The target is a protein-tyrosine-phosphatase from Vibrio.

Target sequence: MEKPSRPLTFKGRSTSNQTAKVPNKGGRKPRVLFLCDGKSAWSGLAASILKEKAGSFFDIYAATCNHSDHTTKKLLKKVDMESISCVEAMQLSSCNHLNYDYLIALTPSALANTKALPLHDKFIPWNIEDESYPERQINEQLNYLLSLYLYQ

Starting minibinder sequence: SDEEDDEIIDHMTLDDVDDIDDPDLAARLAAKIKRRSFRALARLQRLRAKQDPSPANQAAIEETLAARDRYLDLFFKTMARLNELRAAQQ

Modelled complex:
């Protein structure tokens, strides 16, 4: 939905101007895919942090485009985030049949094989560069994403 | 009351959200928290638009970022709690 449509005539009355709401398109959760190149577990780290922040509001996937020996569990331990639920990345081929609302590439190298990318509505390149503190950059990007999502 | 709800938010932690048992309170708090996150975002945008590199302005940016982040985390957790409470009423 790139252009605004004329709003429908209201049905019934709503007087609750204080009611909080999370955007909900047609009653299903938005699908989010985090993609990295597999040289690290960054896609799984990003997915795990989003799950902790807002997991009941998104269907969250993590994938690598290459073979990876890196696990999200080990990365969470390394960054002192062992208390949150872990999302392990899968091979992209295992989840590229789904249509995603958001495709998030953590680095440019995550796109090394663009012919394998699944269908998606929005593509978001984060270009994370700081190998020392990836969790800080990921956290900032997620908060920005969540802010935009709430105010759409 | 409105003043009581603001006092709760001022001192609220993420762990405190788990203790909310009243869905009407959860809904009121979530609405106020969302408005606070919006005001923090608007303030952040204004501070950054000044392009003022002074330490005072940089400290204000950092403080406003921290507030925005705190309110986002509280909002999503409070909304998740509200959904739990509503489902339990079914």
């Amino acid at each position: 939905m790139e252009k605004p449509s004329r709003p429908l005539t209201f049905k019934g009355r709503s007087t609750s101007n204080q009611t909080a709401k999370v955007p909900n398109k047609g009653g299903r959760k938005p699908r989010v895919l985090f993609l990295c190149d597999g040289k690290s577990a960054w896609s799984g780290l990003a997915a795990s942090i989003l799950k902790e922040k807002a997991g009941s509001f998104f269907d969250i996937y993590a994938a690598t485009c290459n073979h990876s020996d890196h696990t999200t569990k080990k990365l969470l331990k390394k960054v002192d985030m062992e208390s949150i639920s872990c999302v392990e990345a899968m091979q992209l081929s295992s989840c590229n049949h789904l249509n995603y609302d958001y495709l998030i590439a953590l680095t440019p190298s995550a796109l090394a094989n663009t012919k394998a990318l699944p269908l998606h509505d929005k593509f978001i390149p984060w270009n994370i560069e700081d190998e020392s503190y990836p969790e800080r950059q990921i956290n900032e990007q997620l908060n920005y994403l969540l802010s935009l999502y709430l105010y759409q | 009351s409105d003043e009581e709800d603001d006092e709760i938010i001022d001192h609220m932690t993420l762990d405190d959200v788990d203790d909310i048992d009243d869905p009407d309170l959860a809904a009121r708090l979530a609405a106020k928290i969302k408005r606070r996150s919006f005001r923090a975002l608007a303030r952040l945008q204004r501070l950054r638009a000044k392009q003022d590199p002074s330490p005072a302005n940089q400290a204000a940016i950092e403080e406003t970022l921290a507030a925005r982040d705190r309110y986002l985390d509280l909002f999503f957790k409070t909304m998740a709690r509200l959904n739990e409470l509503r489902a339990a009423q079914q």

All structures and outcomes here are computed predictions about the binding interface, not measurements.

## Variant 1: Lys34 and Arg68

The binder edits are lysine 34 to phenylalanine and arginine 68 to lysine. Lys34, on helix 3, hydrogen-bonds to the backbone of target Lys21, while Arg68, on helix 4, grazes target Asn143 and Ser147. If both go ahead, the starting sequence is predicted to be the far better binder, so it remains the working design. The variant cannot be placed reliably on the target. Phenylalanine cannot donate lysine's hydrogen bond, but either edit could be responsible.

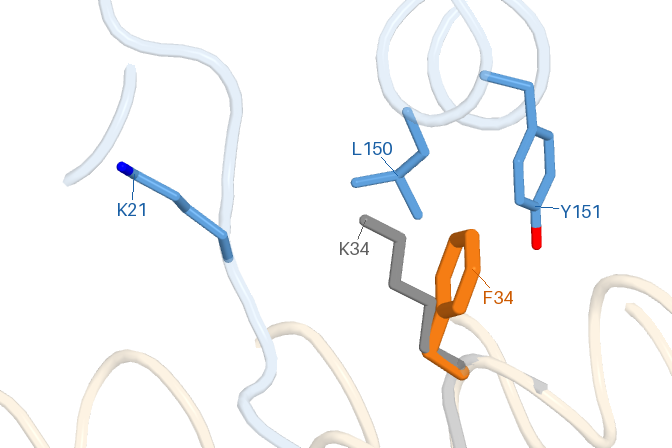
Lysine 34 to phenylalanine, overlaid on the earlier pose, with the old side chain gray, the new one orange and target Lys21, Leu150 and Tyr151 blue. Each close-up shows one of several predicted models, with close polar atoms joined by dashes; the discussion ignores those that don't recur across predictions.

## Variant 2: Ala30 and Phe38

Helix 3 takes alanine 30 to isoleucine and phenylalanine 38 to valine. Ala30 just reaches target Ala20; Phe38 rests against target Tyr151, with a backbone hydrogen bond as well. The predicted effect on binding is a reduction, and the edits are dropped. In a shifted pose, Ile30 has no lasting partner and Val38 only brushes target Leu150. Valine may be too short to replace the ring.

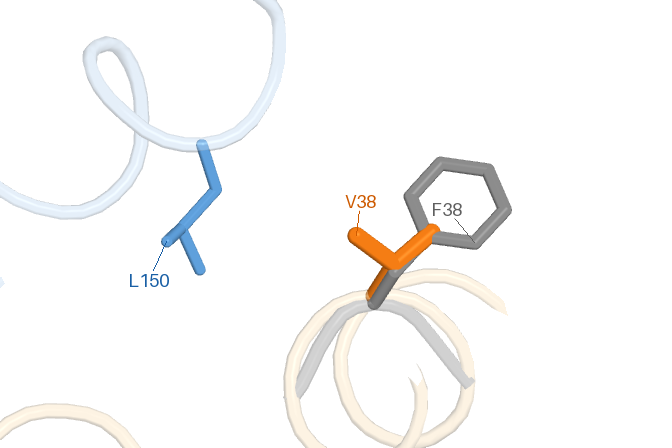
Phenylalanine 38 to valine, overlaid in the new pose beside target Leu150.

## Variant 3: Met79 and Ala80

On helix 4, methionine 79 goes to asparagine and alanine 80 to methionine. Both original residues touch target Phe57, and Met79 also meets target Ala20 and Val22. In the prediction, the pair seems strongly unfavorable to binding and is discarded. No dependable pose emerges, though a polar amide would plausibly suit this greasy patch poorly.

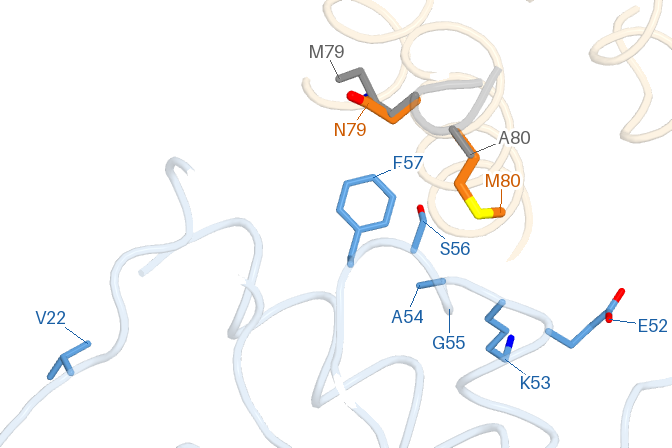
Methionine 79 to asparagine and alanine 80 to methionine, near target Val22 and Glu52 through Phe57.

## Variant 4: Phe38 and Leu72

Here phenylalanine 38 changes to histidine and leucine 72 to tyrosine. Phe38 lies against target Tyr151, and Leu72, on helix 4, against target Asn143. The edits likely make a far looser binder, as modelled, so the working design stands. Without a trustworthy pose, a more polar ring at 38 and crowding at 72 are only possible explanations.

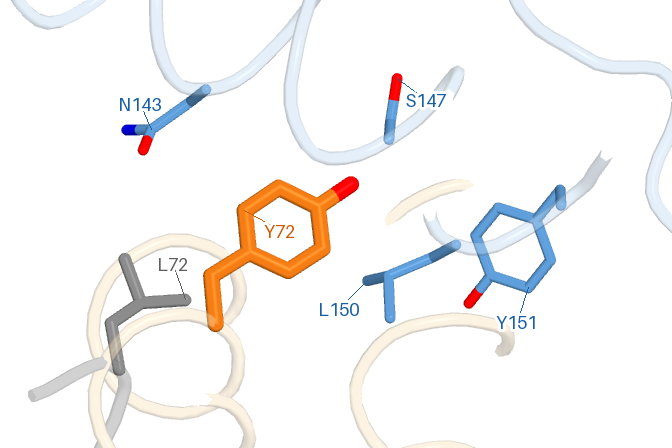
Leucine 72 to tyrosine, with target Asn143, Ser147, Leu150 and Tyr151.

## Variant 5: Arg68 and Asp69

Two neighbors change, arginine 68 to lysine and aspartate 69 to arginine. Arg68 skims target Asn143 and Ser147, while Asp69 sits against that asparagine and hydrogen-bonds to it. With these edits, affinity is expected to decrease sharply, and neither is kept. Lys68 remains marginal, and Arg69 forms a salt bridge to target Glu140 as the pose moves. The new bridge may not repay the lost Asn143 interaction, although the lysine could also contribute.

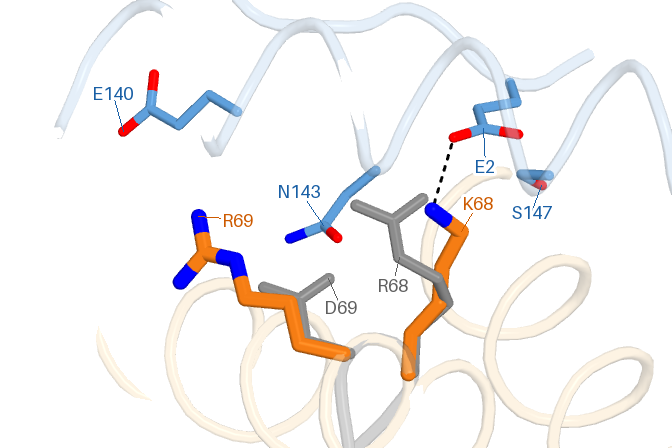
Aspartate 69 to arginine and arginine 68 to lysine, overlaid in the new pose near target Glu140, Asn143 and Ser147.

## Variant 6: Phe75 and Ala80

This variant takes phenylalanine 75 to tyrosine and alanine 80 to methionine. From helix 4, Phe75 contacts target Ala20, Val22 and Leu150, and Ala80 contacts target Phe57. If the edits go in, the working design is predicted to bind better, so it stays. The binder shifts, with Met80 spreading over target Lys53, Ala54, Ser56 and Phe57, and Tyr75 retaining only Leu150. The added hydroxyl may be awkward in nonpolar surroundings, offsetting any benefit from methionine's reach.

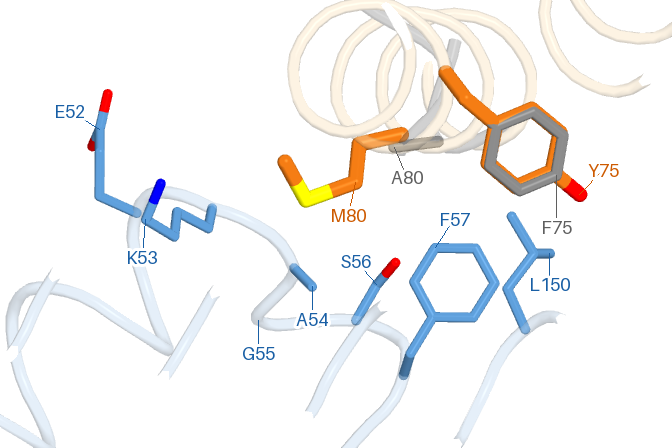
Phenylalanine 75 to tyrosine and alanine 80 to methionine, with target Glu52 through Phe57 and Leu150.

## Variant 7: Ala30 and Arg68

The edits are alanine 30 to leucine and arginine 68 to lysine. Both old residues make only glancing contact, Ala30 with target Ala20 and Arg68 with target Asn143 and Ser147. The computed effect on binding is a large reduction, and the pair is dropped. Leu30 finds no stable partner, Lys68 stays peripheral, and the pose shifts, costing binder Phe76 and Met79 some nonpolar contact. The edited residues' own contacts do not explain so large a loss.

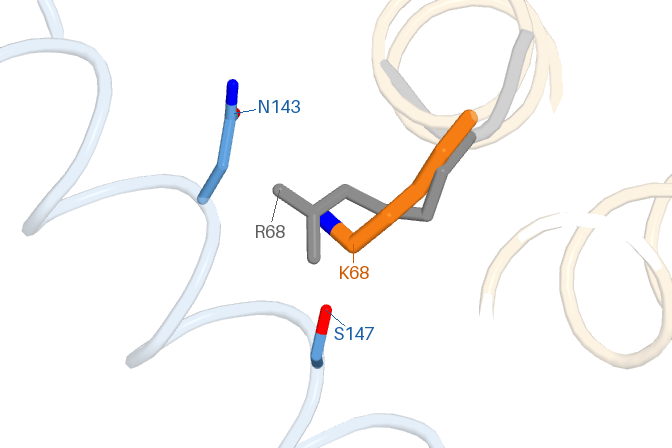
Arginine 68 to lysine, beside target Asn143 and Ser147.

## Variant 8: Asp73 and Phe75

On helix 4, aspartate 73 goes to histidine and phenylalanine 75 to tryptophan. Asp73 forms a salt bridge with target Lys53, and Phe75 lies among target Ala20, Val22 and Leu150. As modelled, the combination seems very unfavorable to binding and is left behind. Its placement on the target is uncertain, so the lost charge pair and the bulkier ring both remain suspects.

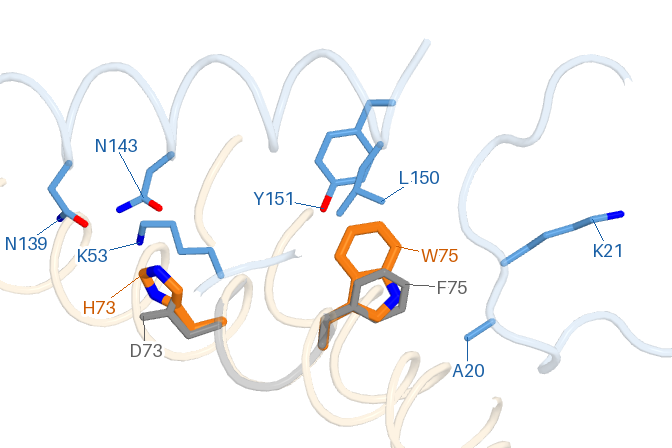
Aspartate 73 to histidine and phenylalanine 75 to tryptophan, overlaid on the earlier pose near target Ala20, Lys53, Asn143 and Leu150.

## Variant 9: Ala30 and Ala80

Two small residues grow, alanine 30 to leucine and alanine 80 to valine. Ala30 brushes target Ala20, and Ala80 sits against target Phe57. These edits likely make a much looser binder in the prediction and are not kept. Leu30 has no persistent contact, while Val80 still meets Phe57. In the altered pose, binder Arg68 gains a salt bridge to target Glu140 and binder Met79 leaves target Val22. Branched valine may sit poorly in the helix, but the contacts give no clear cause.

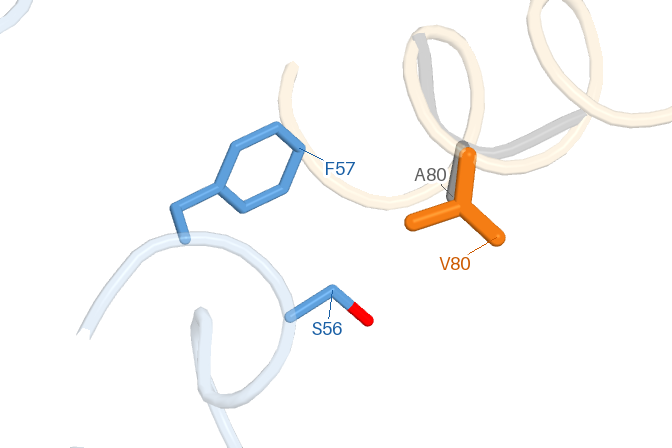
Alanine 80 to valine, overlaid in the new pose beside target Ser56 and Phe57.

## Variant 10: Ser37 and Leu72

Serine 37 changes to valine and leucine 72 to asparagine. Ser37, on helix 3, has no regular target partner, while Leu72 leans on target Asn143. With this pair, predicted affinity decreases, and the working design is unchanged. After a shift in pose, Val37 meets target Leu150, and Asn72 hydrogen-bonds to target Ser147 and the backbone of Asn143. Those bonds may not cover the cost of stripping water from an amide and giving up leucine's packing.

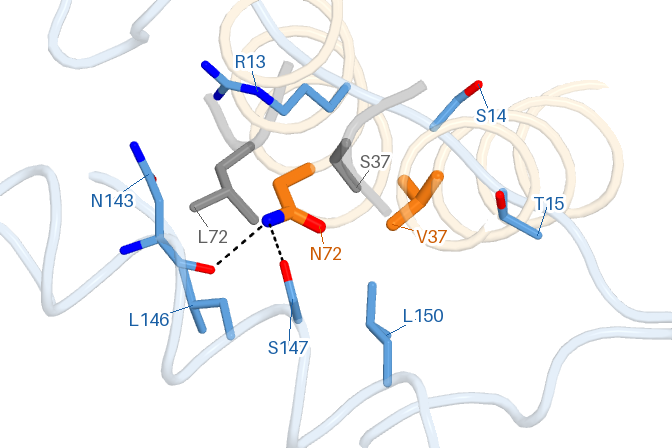
Serine 37 to valine and leucine 72 to asparagine, near target Asn143, Leu146, Ser147 and Leu150.

## Variant 11: Asp21 and Asp73

The edits are aspartate 21 to glutamate and aspartate 73 to asparagine. Asp21 lies in a binder loop without a consistent target contact, and Asp73 pairs with the charge of target Lys53. If both go ahead, the working design is predicted to be outperformed, so this variant replaces it.

Glu21 remains unengaged, while Asn73 hydrogen-bonds to target Lys53 and Asn143. The pose adjusts, giving binder Lys77 a salt bridge to target Glu52 and a hydrogen bond to its backbone. Binder Phe76 loses target Leu150, and binder Met79 loses target Ala20 and Val22. The new polar network plausibly outweighs those losses, although Asn73 is not tested apart from Glu21.

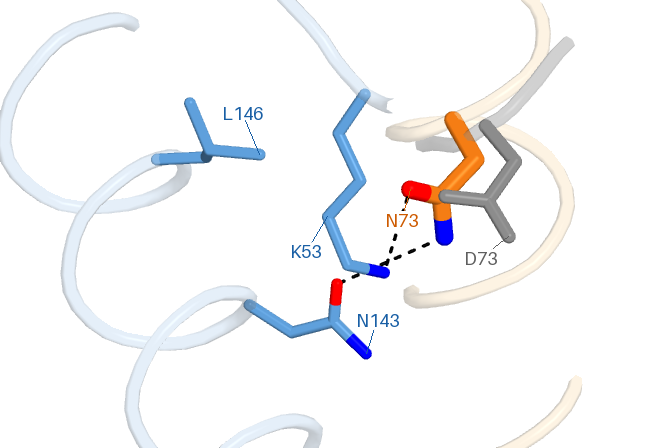
Aspartate 73 to asparagine, with target Lys53, Asn143 and Leu146.

## Variant 12: Ala30 and Arg68

In the updated working design, alanine 30 goes to isoleucine and arginine 68 to tryptophan. Ala30 now has no lasting target contact, and Arg68 still only grazes target Asn143 and Ser147. The predicted effect on binding is a large improvement, and both edits are carried forward.

Ile30 finds no regular partner, but Trp68 lies against target Asn143 and Tyr144 and hydrogen-bonds to target Ser147. As the binder resettles, its Arg48 and Leu65 engage target Glu140 and its Phe38 reaches target Leu150, while its Ser37 and Leu41 release target Tyr151. Tryptophan offers a broad face and a hydrogen-bond donor, which probably suits this partly aromatic, partly polar stretch of target helix. A contribution from Ile30 cannot be excluded.

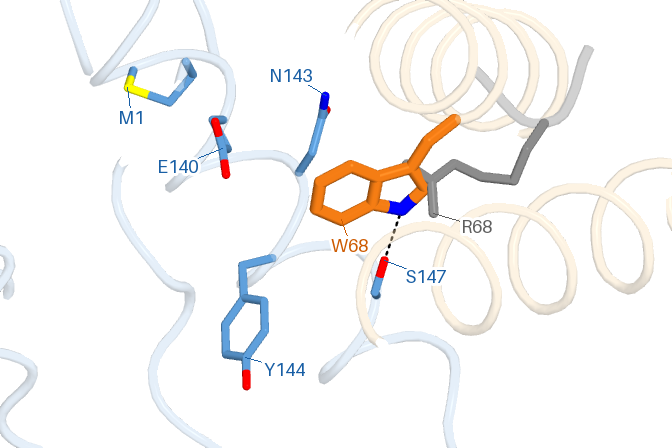
Arginine 68 to tryptophan, with target Glu140, Asn143, Tyr144 and Ser147.

## Variant 13: Phe38 and Phe76

Phenylalanine 38 changes to tryptophan and phenylalanine 76 to lysine. Phe38 covers target Leu150 and Tyr151, while Phe76, on helix 4, nestles among target Ala54, Phe57, Leu146, Tyr149 and Leu150. The pair seems strongly unfavorable to modelled binding and is discarded. No reliable pose results. Putting a charge into that hydrophobic pocket is a likely cause, though the larger ring at 38 may contribute.

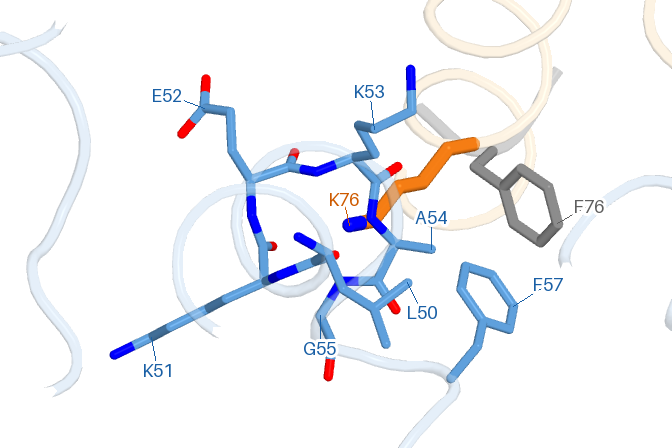
Phenylalanine 76 to lysine, overlaid on the earlier pose near target Lys53, Ala54 and Phe57.

## Variant 14: Phe38 and Phe75

Here phenylalanine 38 goes to tyrosine and phenylalanine 75 to glycine. Both old rings touch target Leu150, and Phe38 also touches target Tyr151. The edits likely leave the binder neither tighter nor looser, as computed, and are not adopted. Tyr38 keeps Tyr151, while Gly75 loses touch with the target. In the shifted pose, binder Met79 reaches target Leu150 and binder Ser37 hydrogen-bonds to target Tyr151, perhaps compensating for the missing ring.

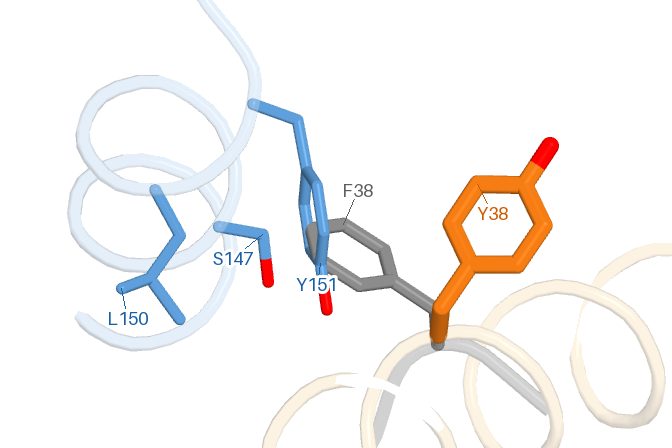
Phenylalanine 38 to tyrosine, with target Ser147, Leu150 and Tyr151.

## Variant 15: Lys34 and Asn83

The edits are lysine 34 to arginine and asparagine 83 to serine. Lys34 now lies along target Leu150 and hydrogen-bonds to its backbone; Asn83, on helix 4, skims target Phe57. With these changes, affinity is expected to stay about level, so the working design stands. Arg34 preserves the hydrogen bond without the packing, and Ser83 has no stable contact. Either long donor appears adequate at 34.

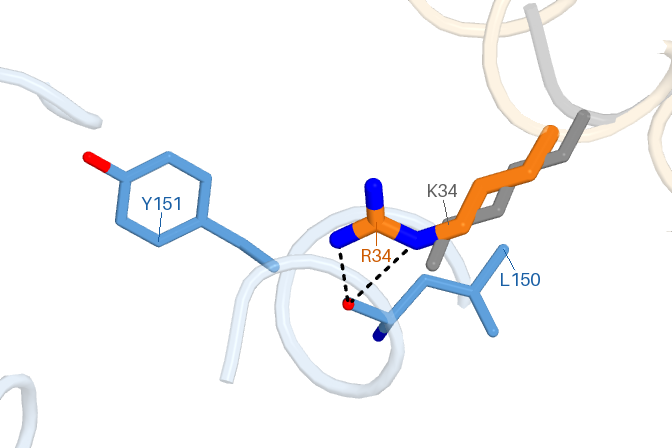
Lysine 34 to arginine, beside target Leu150 and Tyr151.

## Variant 16: Leu72 and Met79

Helix 4 takes leucine 72 to phenylalanine and methionine 79 to phenylalanine. Leu72 contacts target Asn143, and Met79 contacts target Phe57. If both are made, the working design is predicted to remain much the better binder, so it is retained. Phe72 spans target Asn143, Leu146 and Ser147, and Phe79 meets target Val22, Pro23 and Phe57. However, the pose moves and binder Trp68 loses its hydrogen bond to target Ser147. The rings may gain contact by displacing the helix from a better fit.

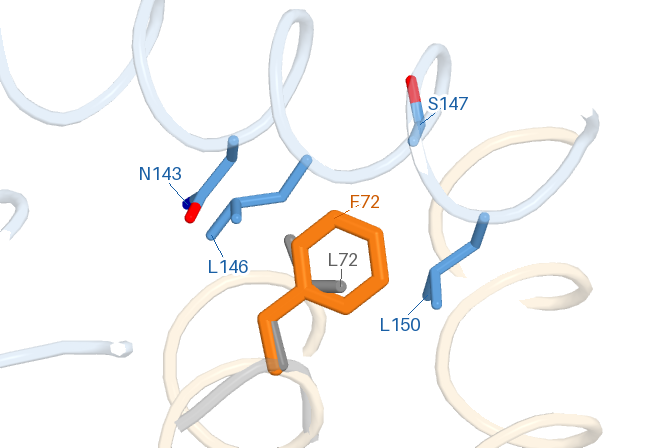
Leucine 72 to phenylalanine, with target Asn143, Leu146, Ser147 and Leu150.

## Variant 17: Gln58 and Leu65

Earlier in helix 4, glutamine 58 goes to valine and leucine 65 to isoleucine. Gln58 has no regular target partner, and Leu65 rests on target Glu140. The computed effect on binding is roughly neutral, and neither edit is kept. Val58 is also unengaged, and Ile65 only brushes Glu140, suggesting that close packing here matters little.

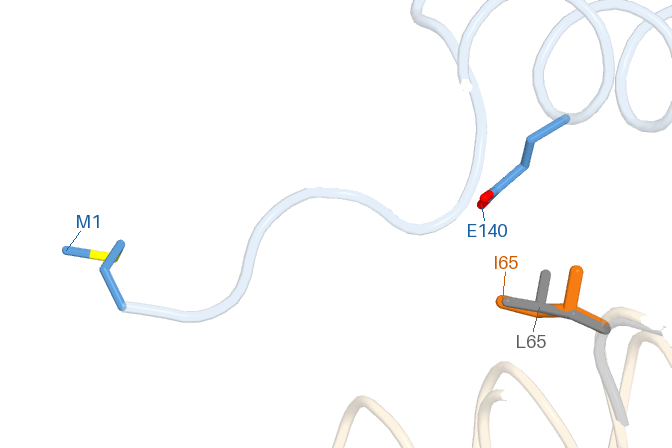
Leucine 65 to isoleucine, with target Met1 and Glu140.

## Variant 18: Phe75 and Ala80

Phenylalanine 75 changes to leucine and alanine 80 to methionine. Phe75 touches target Leu150, and Ala80 touches target Phe57. The pair seems inconsequential for predicted binding and is not taken up. Each new residue keeps the same partner, and binder Met79 also reaches target Leu150. In this pose, both positions apparently accept a different nonpolar shape.

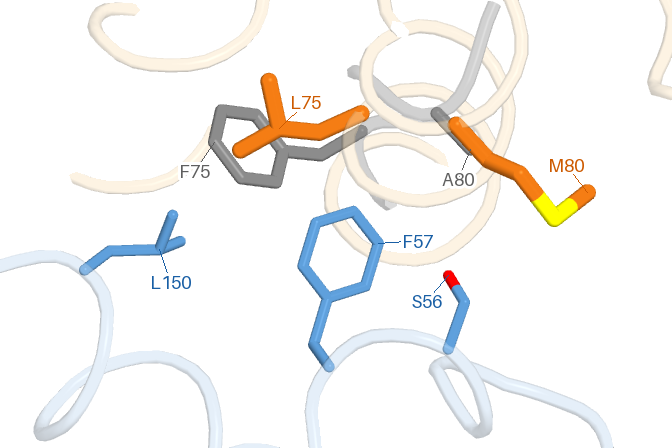
Phenylalanine 75 to leucine and alanine 80 to methionine, with target Ser56, Phe57 and Leu150.

## What the predictions favor

The best design is variant 12, predicted to bind far better than the start. It carries aspartate 21 to glutamate, alanine 30 to isoleucine, arginine 68 to tryptophan and aspartate 73 to asparagine, and its interface is modelled with confidence.

Final sequence: SDEEDDEIIDHMTLDDVDDIEDPDLAARLIAKIKRRSFRALARLQRLRAKQDPSPANQAAIEETLAAWDRYLNLFFKTMARLNELRAAQQ

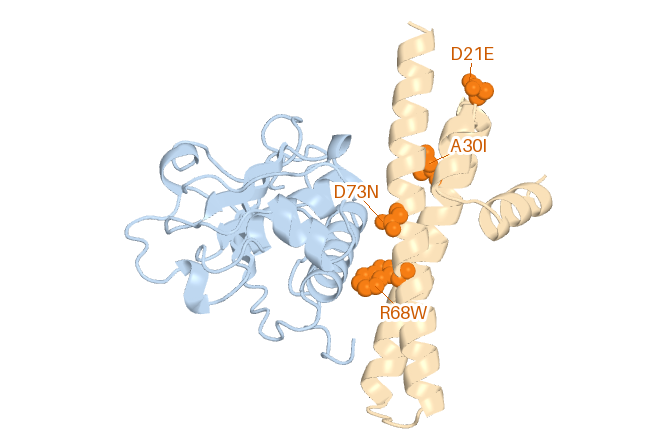
The whole final complex, with the target pale blue, the binder pale orange and side chains that differ from the start as orange spheres.

The predictions favor an interface carried mainly by binder helix 4. Its Phe76 fills the hydrophobic pocket around target Phe57 and Leu146, flanked by nonpolar residues at 79 and 80. Its Trp68 covers target Asn143 and Tyr144 while bonding to target Ser147, with a moderately sized leucine alongside at 72. Polar partners complete this face: binder Asp69 engages target Lys53, Asn139 and Asn143, and binder Asn73 bonds to target Lys53. On helix 3, the preference is for a long donor at 34 toward the backbone of target Leu150, phenylalanine or tyrosine at 38 against target Tyr151, and arginine at 48 opposite target Glu140. Binder positions 58, 65, 75 and 83 look tolerant in the final pose.

Because all edits come in pairs, the cautions are inferences. The predictions argue against a charge at binder position 76, charge reversal at 69, lysine at 68, valine or histidine at 38, and either asparagine or an aromatic ring at 72 or 79. They favor side chains that fit together in one pose over those that simply touch more of the target.